The target was the DUF6795 domain-containing protein from Vibrio vulnificus.

Target sequence: MDIFKQKTYDLTPKIHGRIFNHGILAANIEVTLEISALNDTKELKAYTNQNGEFFFEAVSISTIKTPSIFDPKMVSTSLSIKRDLEYKYLWRSYLPGYSIFTFMSENLSNLTCDINSKEKYFIFDAKKKDHDGYEVHTICDLHGALESGYIEN

Starting minibinder: MTEAMEKLVLVFAKAYLRSGLYNPKIKYRFLKVYPPSDEYPGSIEISLINPEGNSISLIVSEDDILSKSYKELLAKLVEELREKRGEL

Computed backbone of the complex, before any changes:
């Protein structure tokens, strides 16, 4: 029998973040990571410790099946907290490809957020002609963007 | 993946975020729609389906994808998504 070749599709990097509430470290905050890719959705939860820190391991999918040629190769990533029936987004992105961009791993490895901050957009260089860049929406502070601003309601 | 599909996927990613339709549980698919004859360009259909089974679709001709600037295509997709978001 043929040996089936297993492929690994990297979805999210390791995540290390810290949450503040009006500049004060916020412990016991439930953080939800939601990832959609390869016709599947994953939901993971973590809680902030006494230093306001939360952690997620890197997430990947290993499979012997090859994606359809019609698969759009998009990874939807949402990192959020729920506060008083309202969601605050620490990260929202819809990025092409099944490998992790450097701007994503670098920012998610040291994410700093205040619950009371307004949501912003950040645009990262796609290094492609006529491309506006990759966009992330977050209440957190990100680094390395070409452009950022507040999201208009 | 074709040049048209590749461009459309990238533009859609930004349009979806900007449209206010954000929901990480929505599934989306891109399907090539073949024309009835060789004289007409094909199109690409973008389908979005929520967990309740409600869906919307956008159809964009490959000629439009390739001829429009990134900014023009983005504005078109944002507008169409905003018009249809109440159906999800």
């Amino acid at each position: 029998m043929d040996i089936f070749k297993q492929k690994t599709y990297d979805l999210t990097p390791k995540i290390h973040g810290r949450i503040f509430n009006h500049g004060i470290l916020a412990a016991n905050i439930e953080v939800t990571l939601e990832i959609s890719a390869l016709n599947d959705t994953k939901e993971l939860k973590a809680y902030t410790n006494q230093n306001g820190e939360f952690f997620f391991e890197a997430v990947s999918i290993s499979t012997i099946k090859t994606p359809s040629i019609f698969d759009p190769k998009m990874v939807s990533t949402s990192l959020s907290i729920k506060r008083d029936l309202e969601y605050k987004y620490l990260w929202r992105s819809y990025l092409p490809g099944y490998s992790i961009f450097t701007f994503m791993s670098e920012n998610l490895s040291n994410l700093t957020c205040d619950i009371n901050s307004k949501e912003k957009y950040f645009i990262f260089d796609a290094k492609k002609k006529d491309h506006d860049g990759y966009e992330v929406h977050t209440i957190c502070d990100l680094h390395g963007a070409l452009e950022s601003g507040y999201i208009e309601n | 993946m074709t040049e048209a599909m590749e461009k459309l996927v990238l533009v859609f990613a930004k349009a979806y975020l900007r449209s206010g339709l954000y929901n990480p549980k929505i599934k989306y698919r891109f399907l090539k729609v073949y024309p009835p004859s060789d004289e007409y360009p094909g199109s690409i259909e973008i389908s979005l389906i929520n967990p309740e089974g409600n869906s919307i679709s956008l159809i964009v001709s490959e000629d439009d994808i390739l001829s429009k600037s990134y900014k023009e295509l983005l504005a078109k997709l944002v507008e169409e998504l905003r018009e249809k978001r109440g159906e999800l």

All structures and binding outcomes here are computed predictions, with no experimental measurements behind them.

The first round combined K14R and L17K in the binder's first helix. Lys14 had hydrogen-bonded to the backbone of target Gly133 and touched Glu135, while Leu17 lay against target Arg92, Glu135 and His137. Predicted affinity fell sharply. The variant could not be placed reliably on the target, so there were no new contacts to interpret, although a charge at 17 may have been costly to bury.

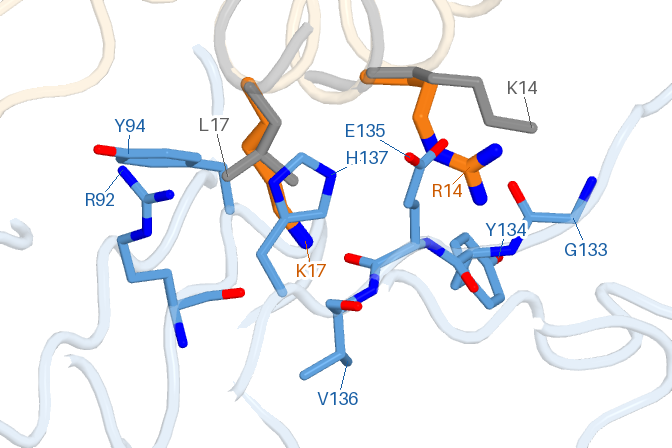
K14R and L17K overlaid on the parent's pose near target Arg92, Glu135 and His137, with old side chains gray, new ones orange and target residues blue. These views use one predicted model apiece and draw its polar contacts as dashes; the discussion ignores those that don't recur across predictions.

Round two tried A13L in the same helix, where alanine rested on target Tyr94. It scored below the parent, still the starting design. Again no dependable pose emerged; perhaps leucine needed more room than the site offered.

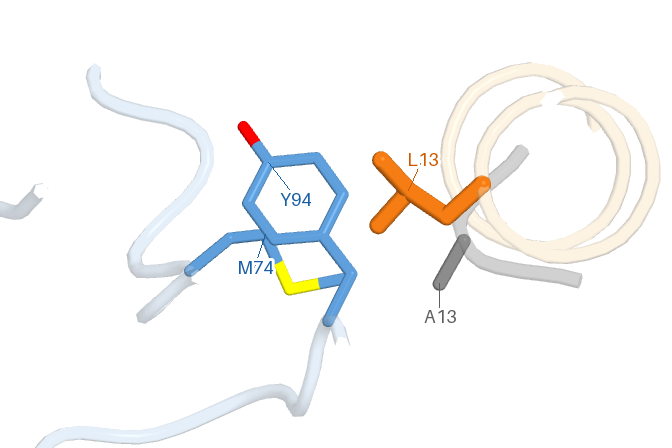
A13L beside target Met74 and Tyr94.

Next came Y70Q in the third helix, replacing a ring that lay along the target's Asp130, His131 and Asp132. Predicted affinity increased, and this became the parent. Gln70 hydrogen-bonded to the Asp130 backbone, while binder Leu10 lost touch with His131. A flexible polar side chain probably suited this acidic loop better than a bulky ring.

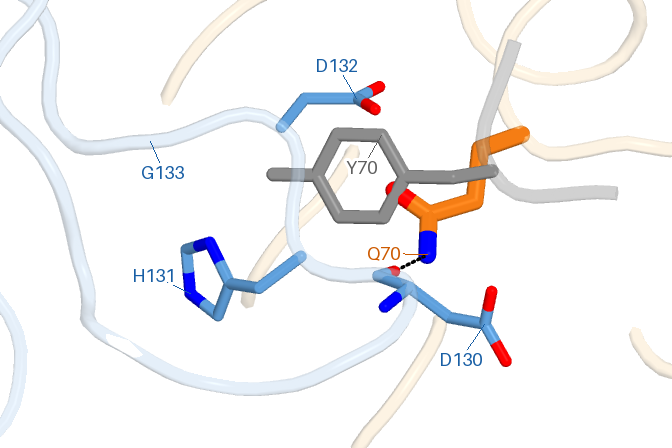
Y70Q along the target loop from Asp130 to Gly133.

In round four, Y22F removed a hydroxyl from a binder loop. Tyr22 had hydrogen-bonded to target Ser76 and the backbones of Thr77 and Ser93, and leaned on Arg92 and Ser93. The predicted effect was neutral, and the mutation was not kept. Phenylalanine contacted the same residues without those bonds, suggesting that the hydroxyl gained about as much as it cost to strip of water.

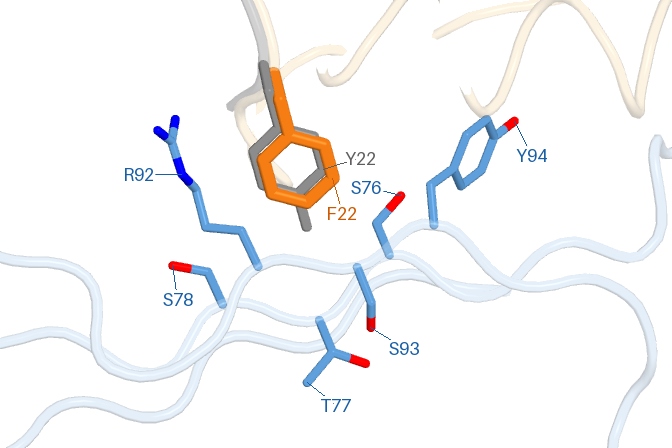
Y22F among target Ser76, Thr77, Arg92 and Ser93.

F30R changed a residue in the binder's first strand that sat against target Pro72. This was expected to hurt binding. Arg30 found no lasting partner, and although binder Leu31 picked up Pro72, Tyr16 let go of target Tyr94 and Gln70 lost its bond to target Asp130. Trading a hydrophobic contact for a charge apparently unsettled the wider interface.

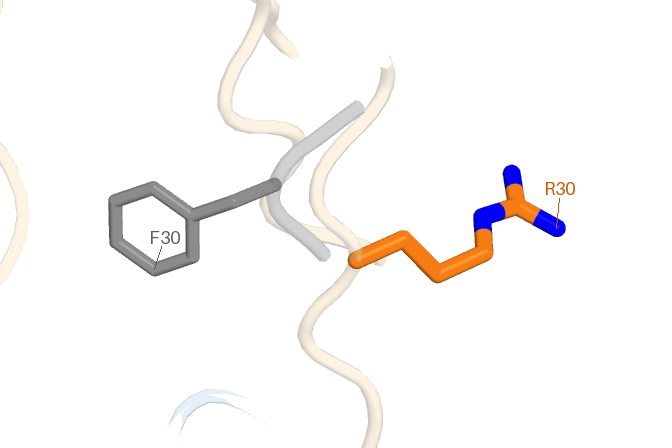
F30R with the old binder overlaid on the new pose and no target residue near enough to draw.

Round six took K14R alone; in this parent, Lys14 touched target Asp132 and bonded to its backbone. The variant scored level with the parent, which stayed. Arg14 formed salt bridges with target Asp132 and Glu135, possibly too solvent-exposed to add much. This tolerance pointed to L17K as the likelier trouble in round one.

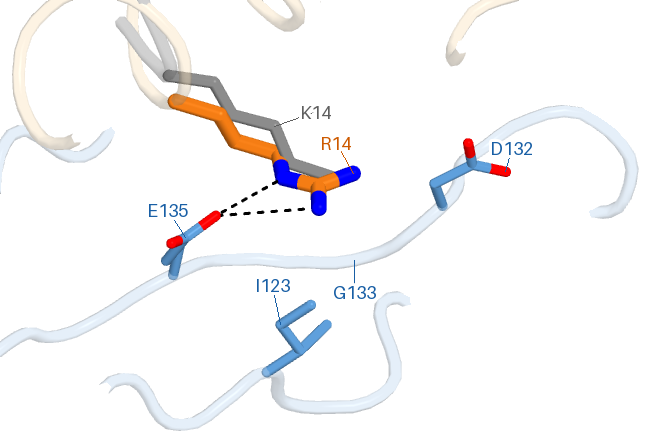
K14R near target Asp132 and Glu135.

Round seven brought K25E and I26N in the binder loop together with Q70R. Lys25 had formed a salt bridge with target Glu34, Ile26 had no persistent contact, and Gln70 bonded to the backbone of target Asp130. Predicted affinity rose greatly, and all three mutations were carried forward.

Arg70 kept that bond and also lay against target Asp132, whereas Glu25 and Asn26 held nothing steadily. The binder shifted as well. Its Tyr22 gained contact with target Ser78 and a backbone hydrogen bond to Arg92, and its Pro24 reached target Tyr87, while its Val9, Leu10 and Phe12 left target Met74, Pro96 and Tyr94, respectively. The gain may have come from this reseating, but no single mutation could be credited.

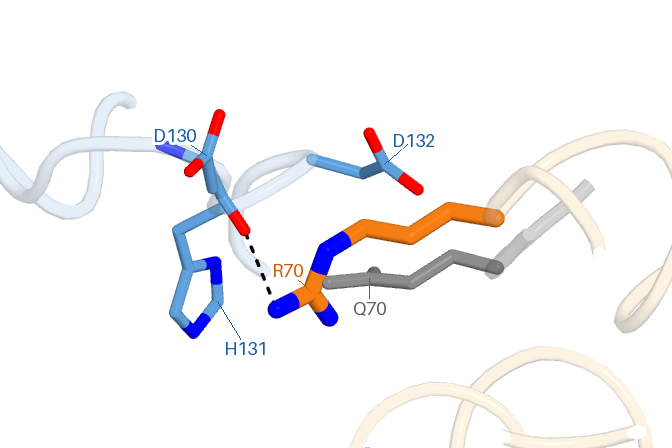
Q70R beside target Asp130, His131 and Asp132.

A13W and R70E followed. Ala13 only grazed target Met74 and Tyr94, and Arg70 engaged target Asp130 and Asp132. The pair scored far below the parent. Trp13 lay on Tyr94, Glu70 brought a negative charge close to Asp132, and binder Lys14 and Leu17 lost their holds on target Asp132 and Ser93, respectively. Repulsion and crowding could both have contributed.

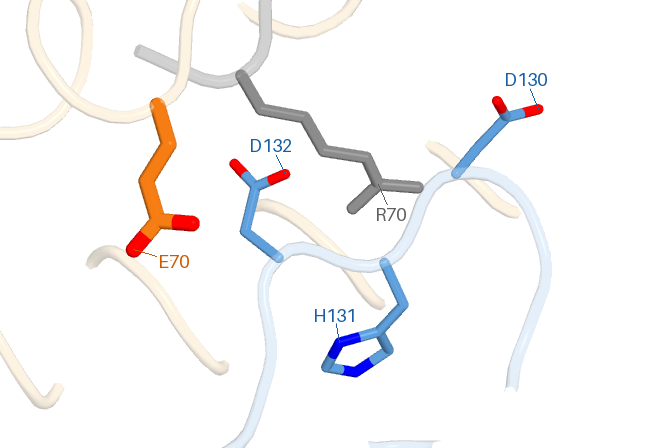
R70E with target Asp130, His131 and Asp132.

Round nine combined Y16K, L17F and K32E. Tyr16 had rested on target Tyr94, Leu17 on target Arg92, Ser93, Glu135 and His137, and Lys32 merely brushed target Asn39 and the loop around Asp71. The predicted effect was strongly negative. Neither Lys16 nor Glu32 kept a stable contact, Phe17 exchanged Arg92 for Tyr94, and binder Lys27 lost its salt bridge to target Glu34. Losing the ring at 16, reshaping 17 and placing an acid near Asp71 were all plausible causes.

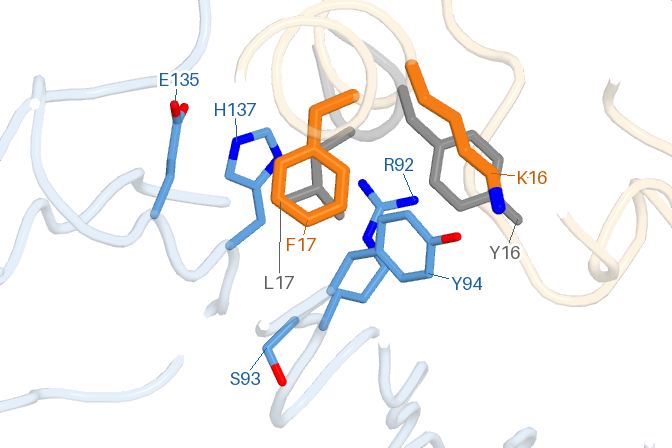
L17F and Y16K facing target Arg92, Tyr94, Glu135 and His137.

Round ten paired R18A with F30W. Arg18, on the first helix, formed a salt bridge with target Glu135, and Phe30 now covered target Ser36, Ala37, Asn39 and Asp40. Predicted affinity hardly moved, and neither mutation was kept. Ala18 gave up the bridge, while Trp30 stayed on Asn39 and Asp40 and hydrogen-bonded to target Thr41. Either the bridge mattered little or the new contacts offset its loss.

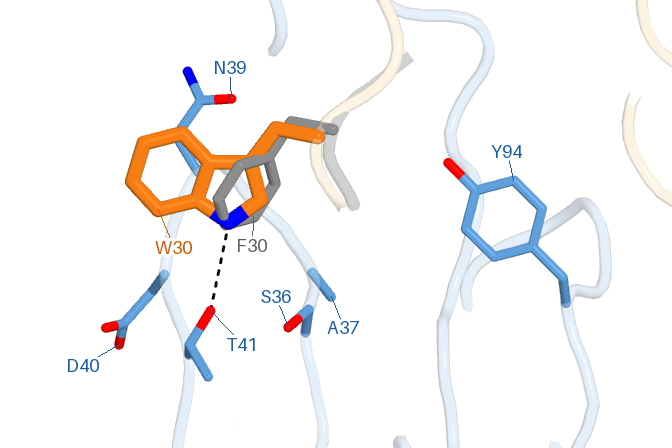
F30W near target Asn39, Asp40 and Thr41.

L17I and Y34D then altered the leucine lying across target Arg92, Ser93, Glu135 and His137 and a strand tyrosine touching target Phe70. Together they were expected to hurt. Ile17 gained target Tyr94 but lost Arg92 and Glu135. Asp34 came away from Phe70, as did binder Pro35, and the main-chain hydrogen bond between binder Val33 and Phe70 disappeared. An acid probably made a poor partner for that ring, though isoleucine's branching may also have mattered.

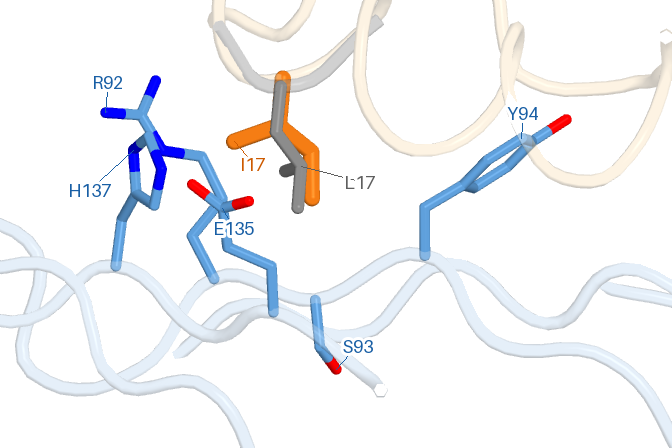
L17I among target Arg92, Ser93, Tyr94, Glu135 and His137.

In round twelve, K14M replaced the lysine that bonded to the backbone of target Asp132 and lay along Asp132 and Glu135. The prediction was essentially unchanged, so the parent stood. Methionine preserved the packing without the bond, implying that a charge here was dispensable.

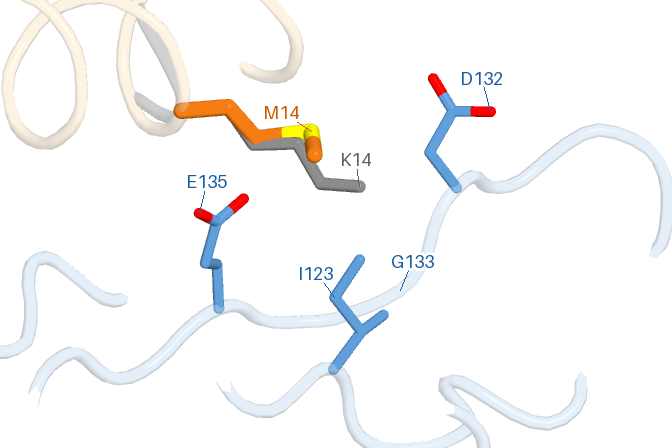
K14M beside target Asp132 and Glu135.

A13L returned in round thirteen, with alanine now only lightly touching target Met74 and Tyr94. Predicted affinity decreased. Leucine pressed against both and reached target Pro96, but binder Arg29 lost target Ser76 and binder Leu31 lost Tyr94. The added bulk seemingly won contacts at the expense of the neighbouring strand.

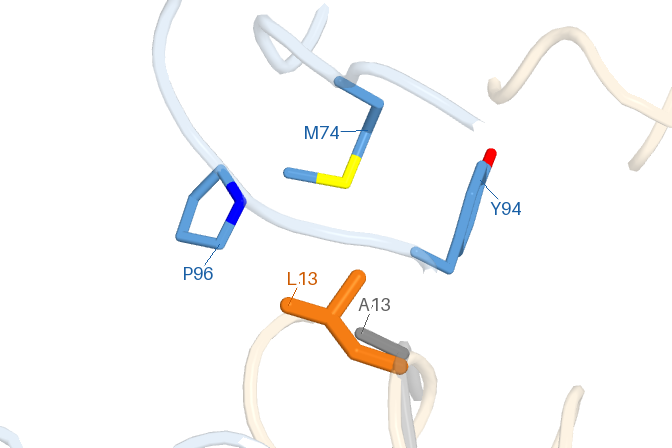
A13L with target Met74, Tyr94 and Pro96.

Round fourteen joined Y22F with R70N. Tyr22 had sat against target Ser76, Ser78 and Arg92, with hydrogen bonds to Ser76, Thr77 and Arg92, while Arg70 bonded to the backbone of target Asp130 and touched Asp132. The variant scored above the parent and replaced it. Phe22 nestled against Ser76, Thr77, Ser78 and Arg92, keeping its backbone bond to Arg92, and Asn70 hydrogen-bonded to Asp132. A short amide plausibly suited that aspartate, but neither mutation was tested alone on this parent.

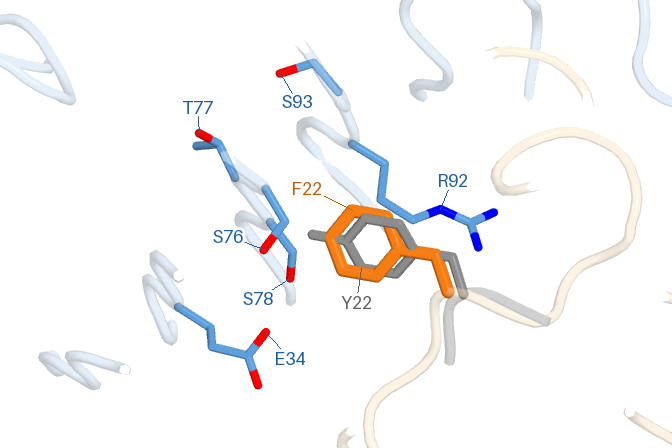
Y22F against target Ser76, Thr77, Ser78 and Arg92.

L10Q, Y16F and F30L came next, at binder residues touching, respectively, target His131, Tyr94 and the patch of Ser36, Ala37, Asn39 and Asp40. Their net predicted effect was negligible, and none was retained. Gln10 added hydrogen bonds to His131 and the backbone of target Asp132, Phe16 stayed on Tyr94, and Leu30 kept only Asn39. Polar gains may have balanced lost packing.

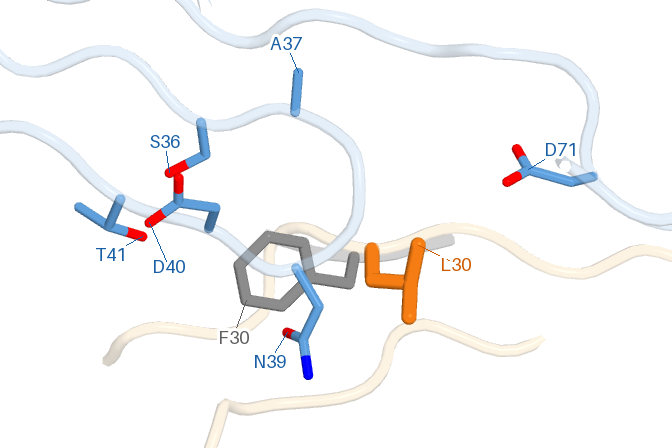
F30L near target Ser36, Ala37, Asn39 and Asp40.

Round sixteen tried A13W with P35R. Ala13 skimmed target Met74 and Tyr94, and Pro35, in a binder loop, rested on target Phe70. The predicted effect was negative. Trp13 spread across target Met74, Tyr94, Leu95, Pro96, His131 and Tyr134, yet Arg35 found no stable partner, and binder Val33 and Tyr34 both lost Phe70. Releasing that ring, crowding at 13, or both could explain the result.

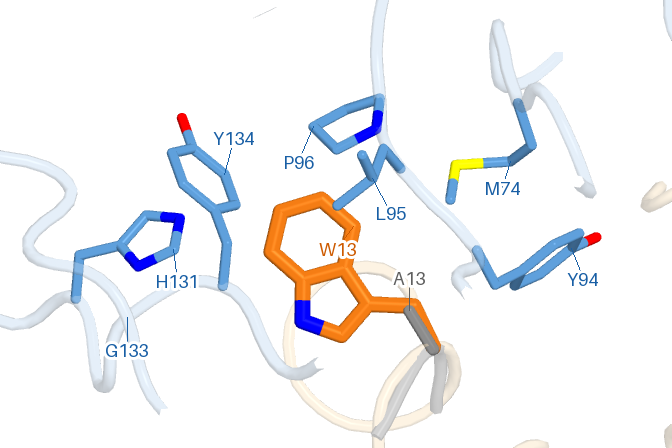
A13W among target Met74, Tyr94, Pro96, His131 and Tyr134.

Y16F and N70R changed the tyrosine on target Tyr94 and the asparagine bonded to target Asp132. This variant scored about even with the parent and was set aside. Phe16 held Tyr94, and Arg70 bonded to the backbone of target Asp130. Both polar residues seemed workable at 70, which cautioned against crediting asparagine alone for round fourteen.

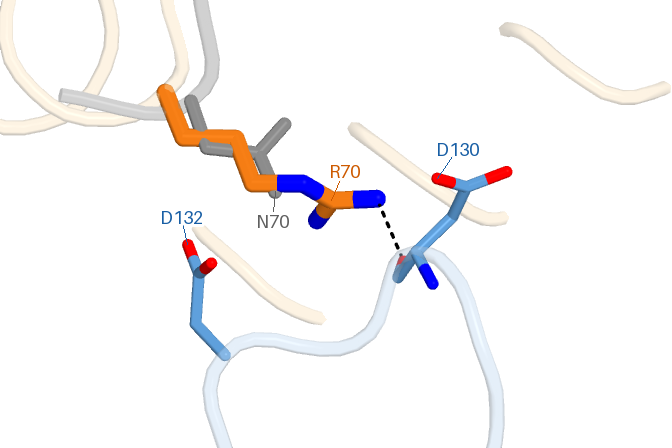
N70R beside target Asp130 and Asp132.

Round eighteen made F22L, where the ring contacted target Ser76, Thr77, Ser78 and Arg92. It was expected neither to help nor to hurt, and the parent remained. Leucine retained Ser76 and Arg92, including the backbone bond, so an aromatic ring appeared unnecessary.

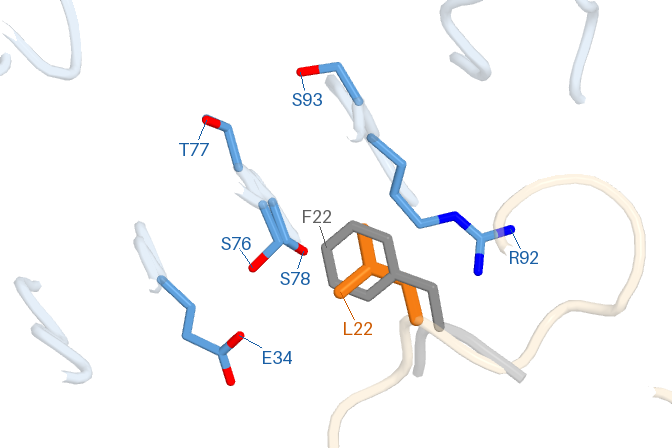
F22L with target Ser76, Thr77, Ser78 and Arg92.

The best design came from round fourteen. It differed from the start by Y22F, K25E, I26N and Y70N, scored far above it, and had a confidently predicted interface.

Final sequence: MTEAMEKLVLVFAKAYLRSGLFNPENKYRFLKVYPPSDEYPGSIEISLINPEGNSISLIVSEDDILSKSNKELLAKLVEELREKRGEL

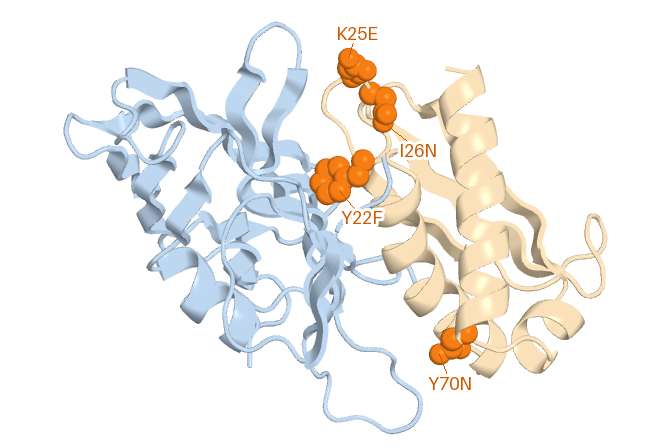
The whole final complex, with the target pale blue, the binder pale orange and the side chains changed from the start as orange spheres.

Overall, the predictions favored a first helix with a small alanine at 13, an aromatic ring at 16 against target Tyr94, and leucine at 17 across target Arg92, Ser93, Glu135 and His137, although 16 and 17 were only changed alongside other positions. Binder position 14 accepted lysine, arginine or methionine. Position 22 took tyrosine, phenylalanine or leucine against target Ser76 and Arg92, and position 70 did best with a hydrogen-bond donor such as asparagine or arginine facing target Asp130 and Asp132.

In and around the binder's first strand, the favored design paired Lys27 and Arg29 with target Glu34 and Lys32 with target Asp71. It kept hydrophobic side chains at 30 and 31, and held target Phe70 through the Val33 backbone, Tyr34 and Pro35. The predictions argued against bulk at 13 and arginine at 30 and, less certainly because the mutations came in groups, against charges at 16, 17, 34 or 35 and acids at 32 or 70.